Engineer: This site on an OmpA family protein mixes greasy side chains and strand backbone with acidic and basic residues. How does a nanobody satisfy them all? Here are the sequences, each numbered sequentially rather than by an antibody scheme.

Target: MAIKVQGYPGSRVVIDGHTDSVGSKEYNQELSVNRAKAVRDYFLTIENLINFQIEIHGYGESQPIAPNETEEGREKNRRVEIIIVP

Starting nanobody: QVQLVESGGGLVQPGGSLRLSCAASGFISGITGMYWVRQAPGKGPEWLSHMRLKDGSVKYTDSVKGRFTISRDNAKNTLYLQMNSLKPDDTAVYYCVALLRGGRLRFYWGQGTQVTVSS

The predicted pose of the binder on its target:
Amino acid sequence: MAIKVQGYPGSRVVIDGHTDSVGSKEYNQELSVNRAKAVRDYFLTIENLINFQIEIHGYGESQPIAPNETEEGREKNRRVEIIIVP
Amino acid sequence: QVQLVESGGGLVQPGGSLRLSCAASGFISGITGMYWVRQAPGKGPEWLSHMRLKDGSVKYTDSVKGRFTISRDNAKNTLYLQMNSLKPDDTAVYYCVALLRGGRLRFYWGQGTQVTVSS
């Protein structure tokens, strides 16, 4: 198993979805939520997260980590981040 | 930083074949898994297949098992999806997705390539 969720029972797993700026803000909001949900569903097939508190957030294009003006920056923004909070 | 570039999409008739490519570049040593994910109109993303880079193991969702084959050229850092016996229901944007382990767990998504299966 390449991924392991480490934490105490009741720990929070926060899954944040993000997009680049291509497309409407409304479309990207929905896409970001759906990406985060898809990652949650994937983890449930390979990890037992049933005893964890799972939070899903979609931020659309509103939280870039790189400039959307270049494809290199847009690639960095097309991401889902997973945070384990003990 | 990883960069994922998909190619090989297009218009194809039912029963036809396409081969999708995903070239991975940049900081690729942190990649632990690579995936094909598609999104059809009006639907959420569907995980089709993945390859674990540690041991090369592969898995497929039932809807594509037997028709699609994931493979990788390690020398070129390129992931492939051979799609045979295509159906109209396979029409979607196909994304290459990479899982990176570092200080954080992150899935990076390419821009996607459109596959349209139409008679």
């Amino acid at each position: 198993m390449a991924i392991k969720v480490q934490g105490y029972p009741g720990s929070r797993v926060v899954i944040d979805g993000h997009t680049d700026s291509v497309g409407s803000k409304e479309y990207n909001q929905e896409l970001s939520v759906n990406r985060a949900k898809a990652v949650r569903d994937y983890f449930l097939t390979i990890e037992n997260l049933i005893n964890f508190q799972i939070e899903i957030h979609g931020y659309g294009e509103s939280q870039p980590i790189a400039p959307n003006e270049t494809e290199e920056g847009r690639e960095k923004n097309r991401r889902v981040e997973i945070i384990i909070v003990p | 930083q990883v960069q994922l570039v998909e190619s090989g999409g297009g218009l194809v008739q039912p029963g036809g074949s396409l081969r999708l490519s995903c070239a991975a570049s940049g900081f690729i040593s942190g990649i632990t898994g690579m995936y094909w994910v598609r999104q059809a109109p009006g639907k959420g993303p569907e995980w089709l297949s993945h390859m674990r880079l540690k041991d090369g193991s592969v898995k497929y969702t039932d809807s594509v098992k037997g028709r699609f084959t994931i493979s990788r050229d390690n020398a070129k850092n390129t992931l492939y999806l051979q799609m045979n016996s295509l159906k109209p229901d396979d029409t979607a944007v196909y994304y290459c997705v990479a899982l990176l382990r570092g200080g954080r767990l992150r899935f990076y998504w390419g821009q996607g390539t459109q596959v349209t299966v139409s008679s």

Analyst: The structures and outcomes here are all computed, and none comes from an assay. The binder's CDR3 pairs backbone to backbone with the target at Val80 and Ile82, while its framework residues Pro45 and Trp47 rest on the helix carrying target Ala38 and Tyr42.

Engineer: Does L105G, in CDR3, improve the predicted fit to the target?

Analyst: No, predicted binding worsens sharply. Leu105 packs against target Ile82 and shares a backbone hydrogen bond with it. With glycine, no reliable complex emerges, probably because it removes the packing and loosens the strand.

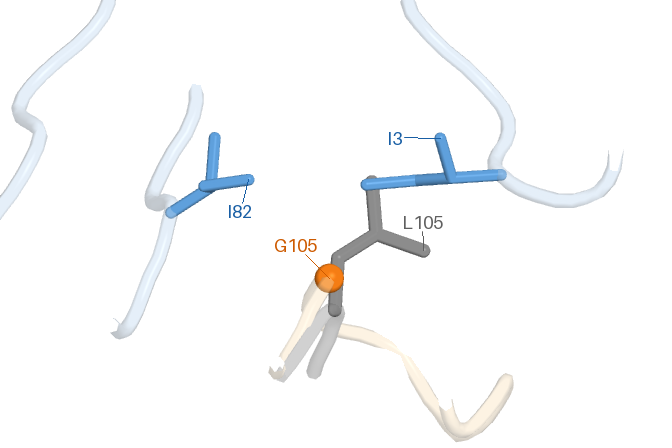
L105G beside target Ile3 and Ile82, with the old side chain gray, the new one orange and target residues blue. Throughout, dashed lines are the polar contacts of just the one model drawn; the text follows the consensus of the predictions, so the two can differ.

Engineer: Is predicted binding lost with Y108F, also in CDR3?

Analyst: No, it's preserved. Either ring lies against target Lys76 and Arg79, so the hydroxyl seems dispensable. Binder Gln1 adds a hydrogen bond to target Lys76 without evident benefit, and Tyr108 stays.

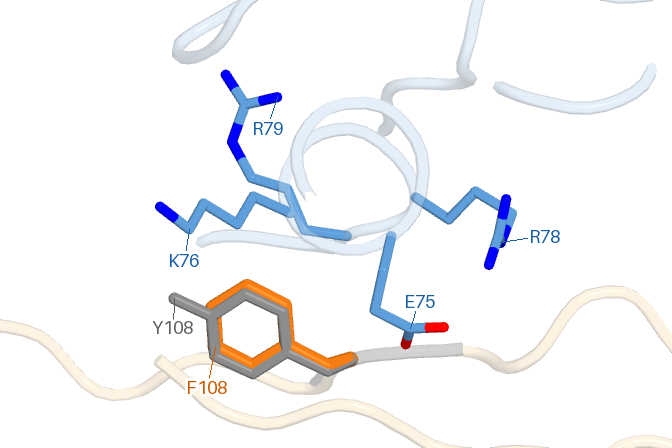
Y108F with target Glu75, Lys76, Arg78 and Arg79.

Engineer: If the binder carried T32M in CDR1, would it be expected to bind more strongly?

Analyst: No, predicted binding stays about the same. Thr32 only grazes target Ala2, and methionine finds no lasting contact. The edit isn't kept.

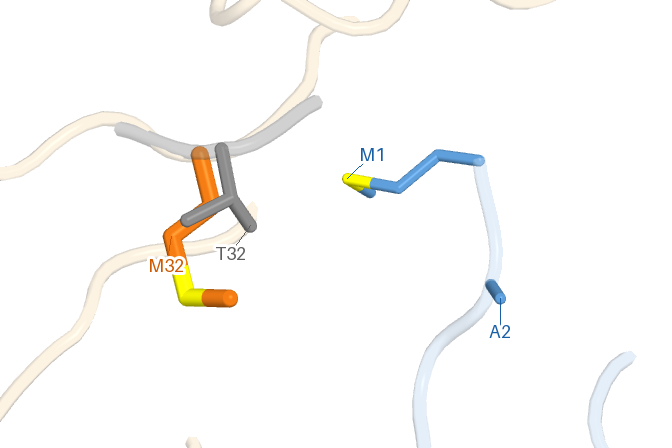
T32M near target Met1 and Ala2.

Engineer: Tell me whether R104I, in CDR3, gains or loses predicted affinity.

Analyst: It gains, and becomes the best design so far. Arg104 forms a salt bridge with target Glu81 and touches target Ile83; isoleucine packs against Glu81 instead. Binder Arg106 already pairs with that glutamate, so Arg104's charge may be redundant, and a beta-branched residue suits a strand. The gain comes even though Arg106 now sits near the like-charged target Arg79.

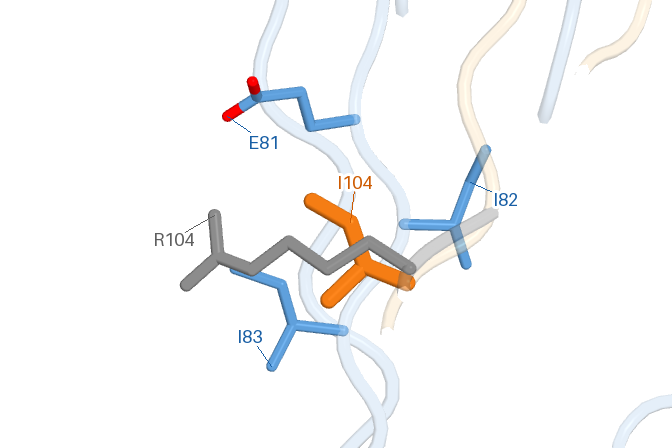
R104I beside target Glu81, Ile82 and Ile83.

Engineer: Is the CDR3 combination I104H, F107V and Y108N a predicted upgrade over the best design so far?

Analyst: No, it's a large downgrade, with no dependable pose. Phe107 normally nestles among target Val39, Tyr42, Phe43 and Ile82, and valine probably cannot fill that pocket. But Ile104 and Tyr108 go too, so no single edit can be blamed.

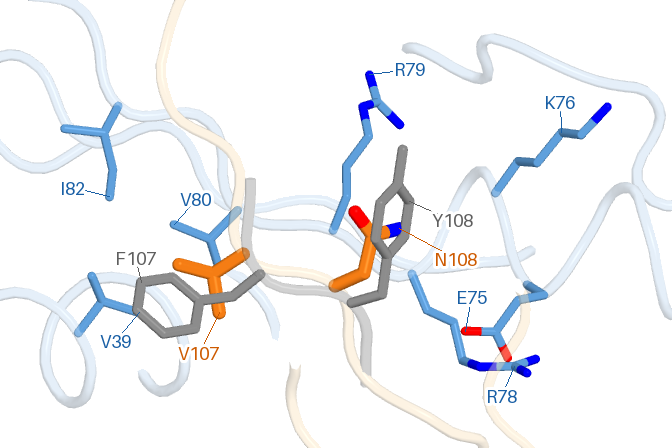
F107V and Y108N with target residues including Val39, Lys76, Arg79 and Ile82.

Engineer: Does H50W, in CDR2, improve modelled complementarity?

Analyst: No, predicted binding worsens. His50 just brushes target Tyr42, whereas tryptophan reaches target Met1 and Ile46, and binder Gln3 loses touch with target Glu72. The bulky ring may shift the binder, though the contacts don't settle it. His50 stays.

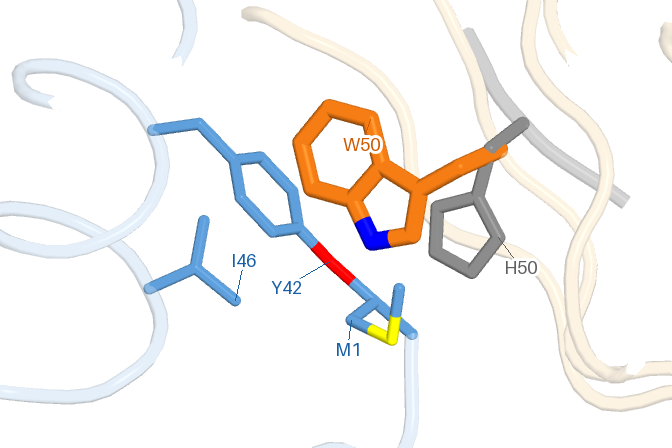
H50W near target Met1, Tyr42 and Ile46.

Engineer: Is predicted binding lost with G33E, in CDR1?

Analyst: No, it's gained, and the edit carries forward. Gly33 has no steady contact, and glutamate only skims target Ala2. Binder Arg106 now packs on target Arg79, while binder Gln3 leaves target Glu72. These small shifts don't clearly explain the gain.

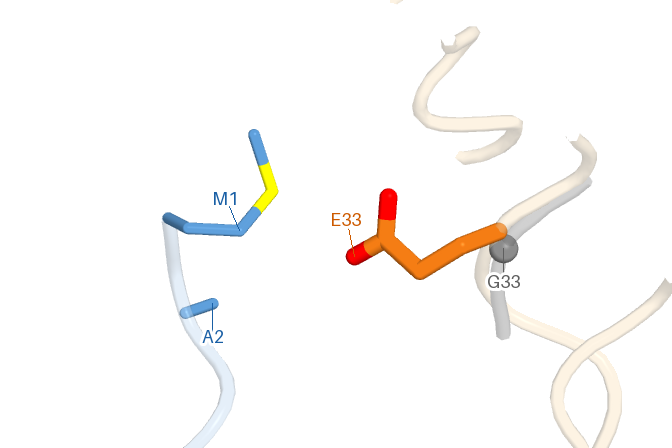
G33E near target Met1 and Ala2.

Engineer: With F107W in CDR3, would modelled binding get stronger?

Analyst: No, it would weaken greatly, and no credible complex forms. Phe107 sits in its hydrophobic pocket while its backbone bonds to target Val80. Tryptophan is probably too large to allow both.

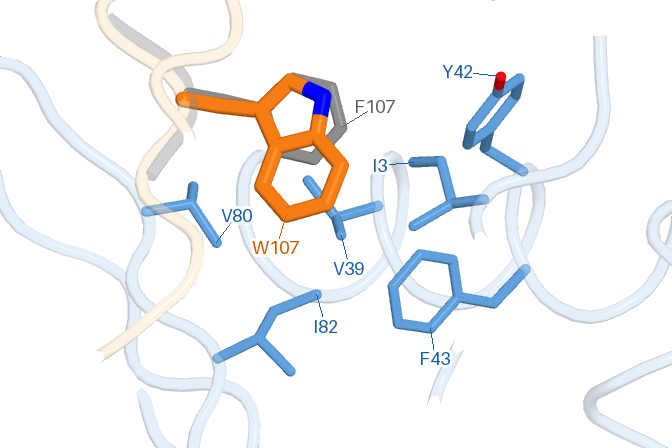
F107W among target Val39, Tyr42, Phe43, Val80 and Ile82.

Engineer: Tell me whether I28T and S29L in CDR1, with L53V in CDR2, gain or lose predicted affinity.

Analyst: They gain, giving the new best design so far. Binder positions 28 and 29 make no steady contact before or after, and Val53 only edges up to target Met1. Elsewhere, binder Glu33, Pro45 and Ile104 pick up packing on target Ile3, Arg35 and Ile83 respectively, while binder Arg106 stops packing on target Arg79. The binder may be seated better, but no one edit can take the credit.

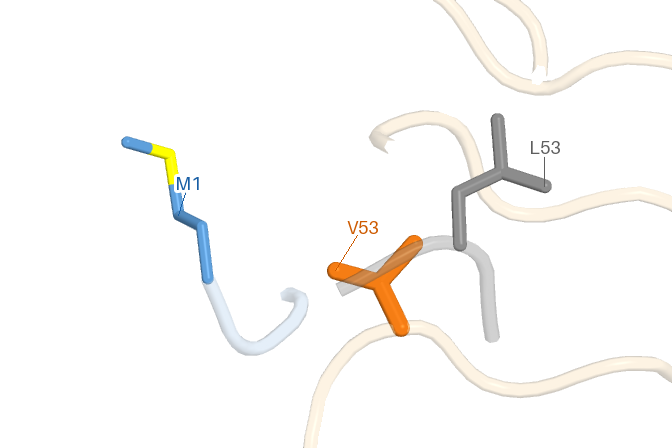
L53V near target Met1, with the old binder laid onto the new pose.

Engineer: Is D55G, in CDR2, an upgrade in the predictions?

Analyst: No, it's a sideways move. Neither aspartate nor glycine engages the target, and Asp55 stays.

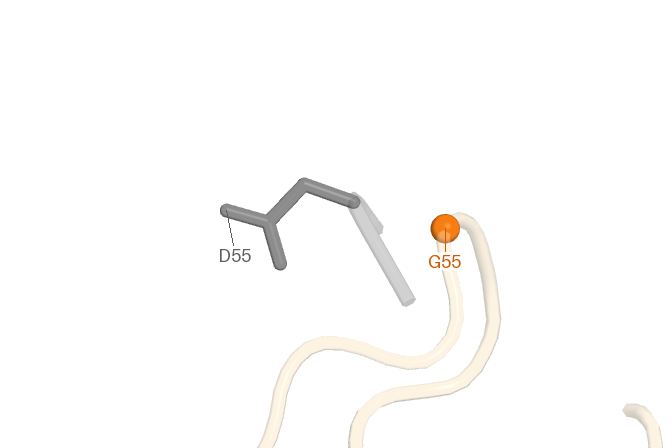
D55G, with the old binder laid onto the new pose and no target residue close enough to draw.

Engineer: Do R101L, I104L and F107W, all in CDR3, improve the predicted fit?

Analyst: No, predicted binding collapses, leaving no trustworthy pose. Arg101 had packed on target Met1 and hydrogen-bonded to the backbone of target Ala2, and Ile104 had covered target Glu81 and Ile83. F107W was very damaging alone and could account for this, so we learn little about the leucines.

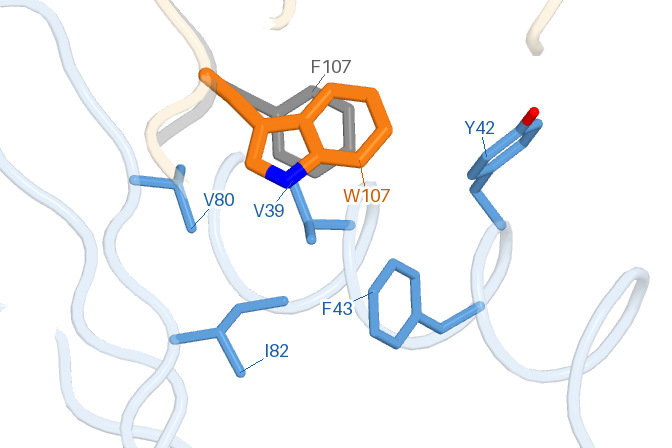
F107W with target Val39, Tyr42, Phe43, Val80 and Ile82.

Engineer: Is modelled binding lost with Y108G, in CDR3?

Analyst: Yes, it declines steeply. The ring's packing on target Lys76 and Arg79 gives way to a faint touch on target Arg78, and binder Arg106 loses its salt bridge to target Glu81. Since phenylalanine is tolerated, the ring seems to matter, both covering those long side chains and steadying its neighbours.

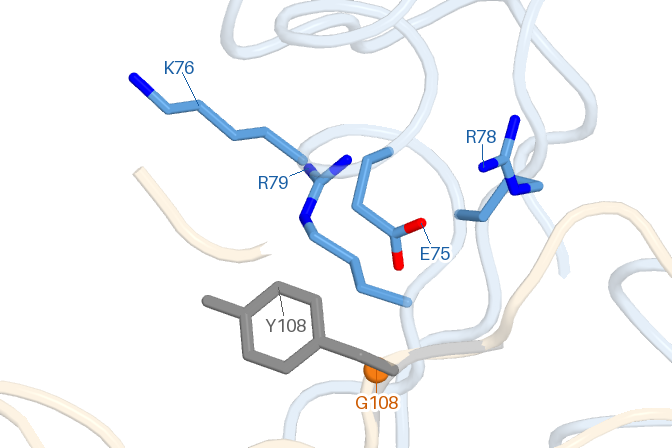
Y108G with target Glu75, Lys76, Arg78 and Arg79.

Engineer: If the binder carried V58T in CDR2, would predicted binding strengthen?

Analyst: No, it would stay about the same. The residues are similar in shape and neither holds a target contact, so Val58 remains.

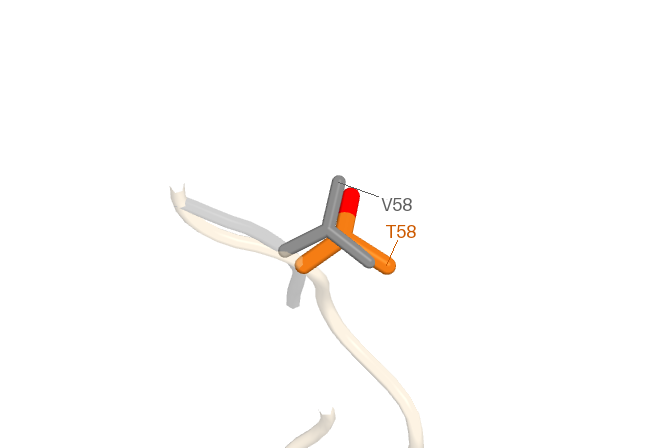
V58T, with no target residue close enough to draw.

Engineer: Tell me whether R52G, also in CDR2, gains or loses computed affinity.

Analyst: Neither; it's about unchanged. Position 52 has no steady contact either way, and binder Glu33 slips off target Ile3 at no clear cost. Arg52 stays.

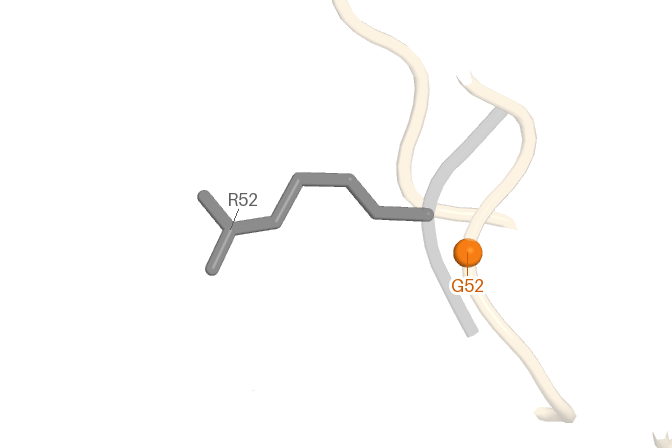
R52G, with no target residue near enough to be shown.

Engineer: Is Y35W in CDR1, with L105P and F107Y in CDR3, a predicted upgrade?

Analyst: No, it's a severe downgrade, and no convincing complex appears. Tyr35 had packed against target Tyr42 and hydrogen-bonded to it. Proline at 105 lacks the amide hydrogen used in strand pairing, and tyrosine at 107 brings a hydroxyl to a greasy pocket. Any of these edits could contribute.

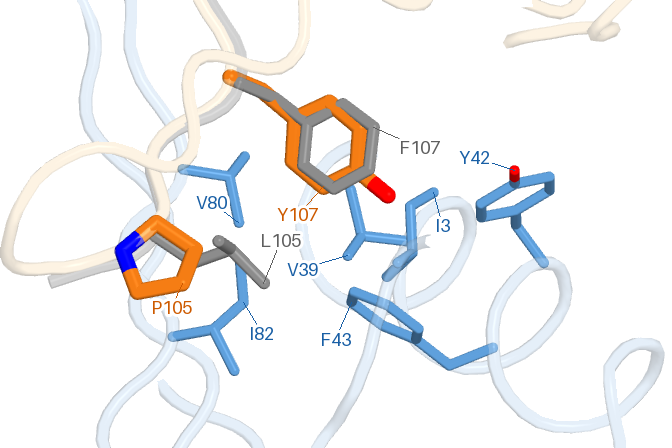
F107Y and L105P near target Val39, Tyr42, Phe43 and Ile82, with the variant laid onto the earlier design's pose.

Engineer: Does Y108D, in CDR3, improve predicted complementarity?

Analyst: No, modelled binding worsens. An acid might seem to suit target Lys76 and Arg79, but aspartate gives up the ring's packing on them and lands near target Glu75, a like charge. Binder Arg106 again loses its salt bridge. This supports a need for the ring.

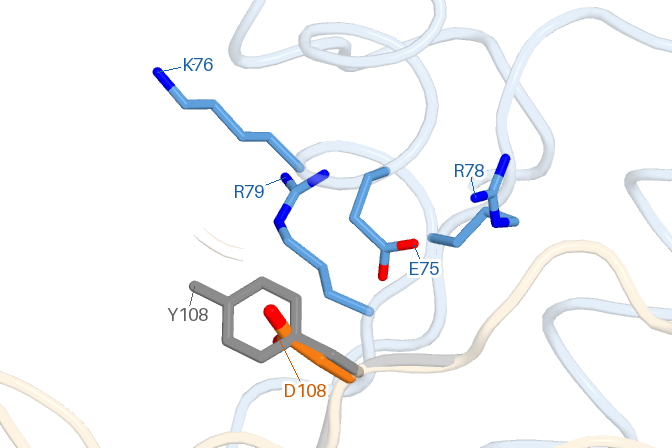
Y108D with target Glu75, Lys76, Arg78 and Arg79.

Engineer: Is predicted binding lost with Y35F in CDR1, plus R101I and L105I in CDR3?

Analyst: Yes, it declines. Phe35 still packs on target Tyr42 but cannot hydrogen-bond to it, and Ile101 loses the bond to target Ala2. Ile105 keeps its hold on target Ile82 and adds target Ile3. The missing hydrogen bonds are a plausible cause, though the edits aren't separated.

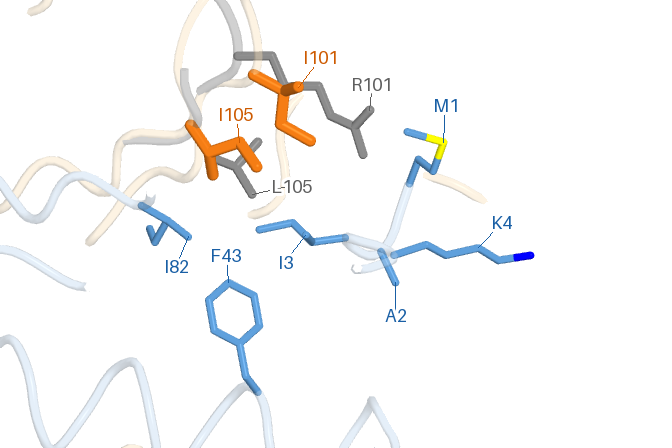
L105I and R101I with target residues including Met1, Ala2, Ile3 and Ile82.

Engineer: With E33L in CDR1, would the binder be expected to hold more tightly?

Analyst: No, predicted binding would weaken instead. Glu33 packs on target Ile3, which leucine hardly reaches despite being hydrophobic. Binder Gly110 also loses its backbone hydrogen bond to target Arg78. Glutamate outdoes both glycine and leucine, perhaps by influencing how the binder sits.

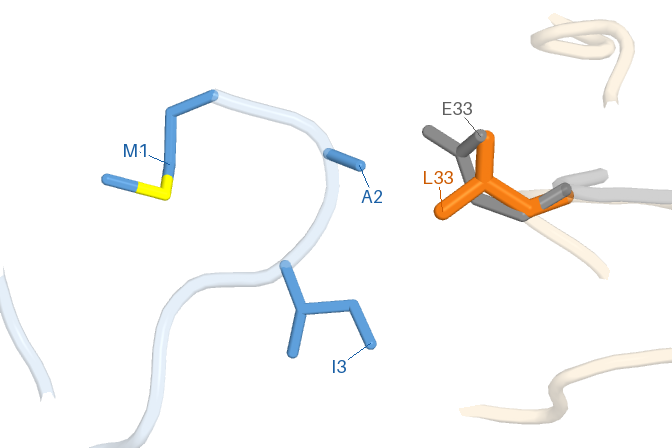
E33L near target Met1, Ala2 and Ile3.

Engineer: Tell me whether L99V, L105H and F107L, all in CDR3, gain or lose predicted affinity.

Analyst: They lose a great deal. Val99 still touches target Ile3, and the backbone pairing survives. But His105 trades packing on target Ile82 for Ile3, and Leu107 no longer reaches target Val39, Tyr42 or Phe43. That suggests strand pairing is insufficient without side-chain packing, whichever edit matters most.

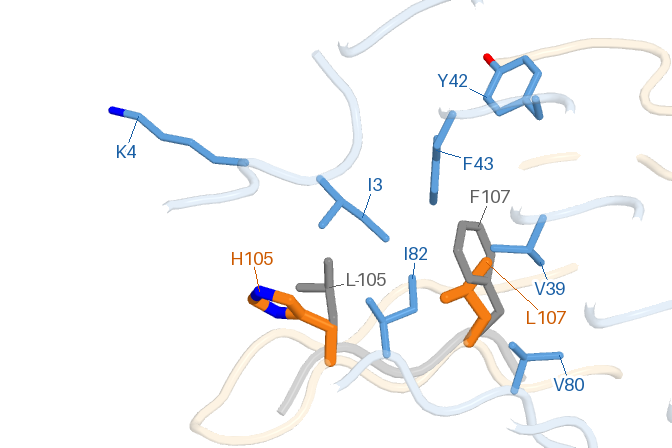
F107L and L105H with target residues including Ile3, Val39, Tyr42, Phe43 and Ile82.

Engineer: Which design comes out best overall?

Analyst: The one carrying I28T, S29L, G33E, L53V and R104I. It is predicted to bind far better than the start, with a confidently modelled interface.

Final design: QVQLVESGGGLVQPGGSLRLSCAASGFTLGITEMYWVRQAPGKGPEWLSHMRVKDGSVKYTDSVKGRFTISRDNAKNTLYLQMNSLKPDDTAVYYCVALLRGGILRFYWGQGTQVTVSS

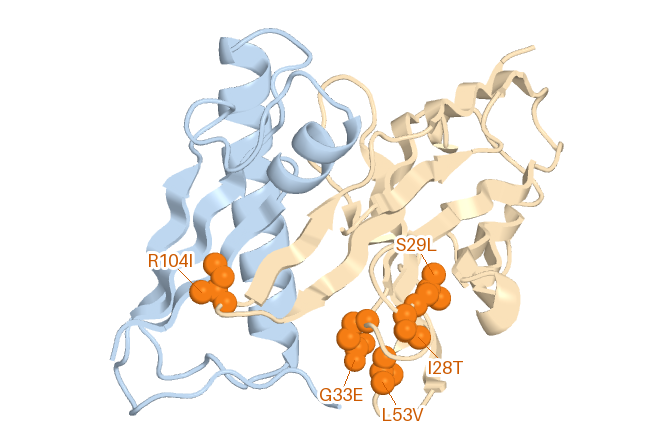
The whole final complex, with the target pale blue, the binder pale orange and side chains that differ from the start as orange spheres.

Engineer: So what does this target want from a binder?

Analyst: The predictions favor a CDR3 that pairs with the target's backbone at Arg78, Val80 and Ile82, supported by fitted side chains. They favor phenylalanine at binder position 107 for the hydrophobic pocket, a residue such as leucine at 105 against target Ile82, and an aromatic ring at 108 over target Lys76 and Arg79. Isoleucine is preferred to arginine at 104, with Arg106 supplying the salt bridge to target Glu81.

Around that core, they favor glutamate at binder position 33 and, less certainly, the hydrogen bonds of Tyr35 and Arg101. Binder Pro45 and Trp47 cover the helix, though no step varies them, and the edits at 32, 52, 55 and 58 make little difference. The predictions argue against glycine at 105 or 108, aspartate at 108, leucine at 33, and tryptophan at 50 or 107.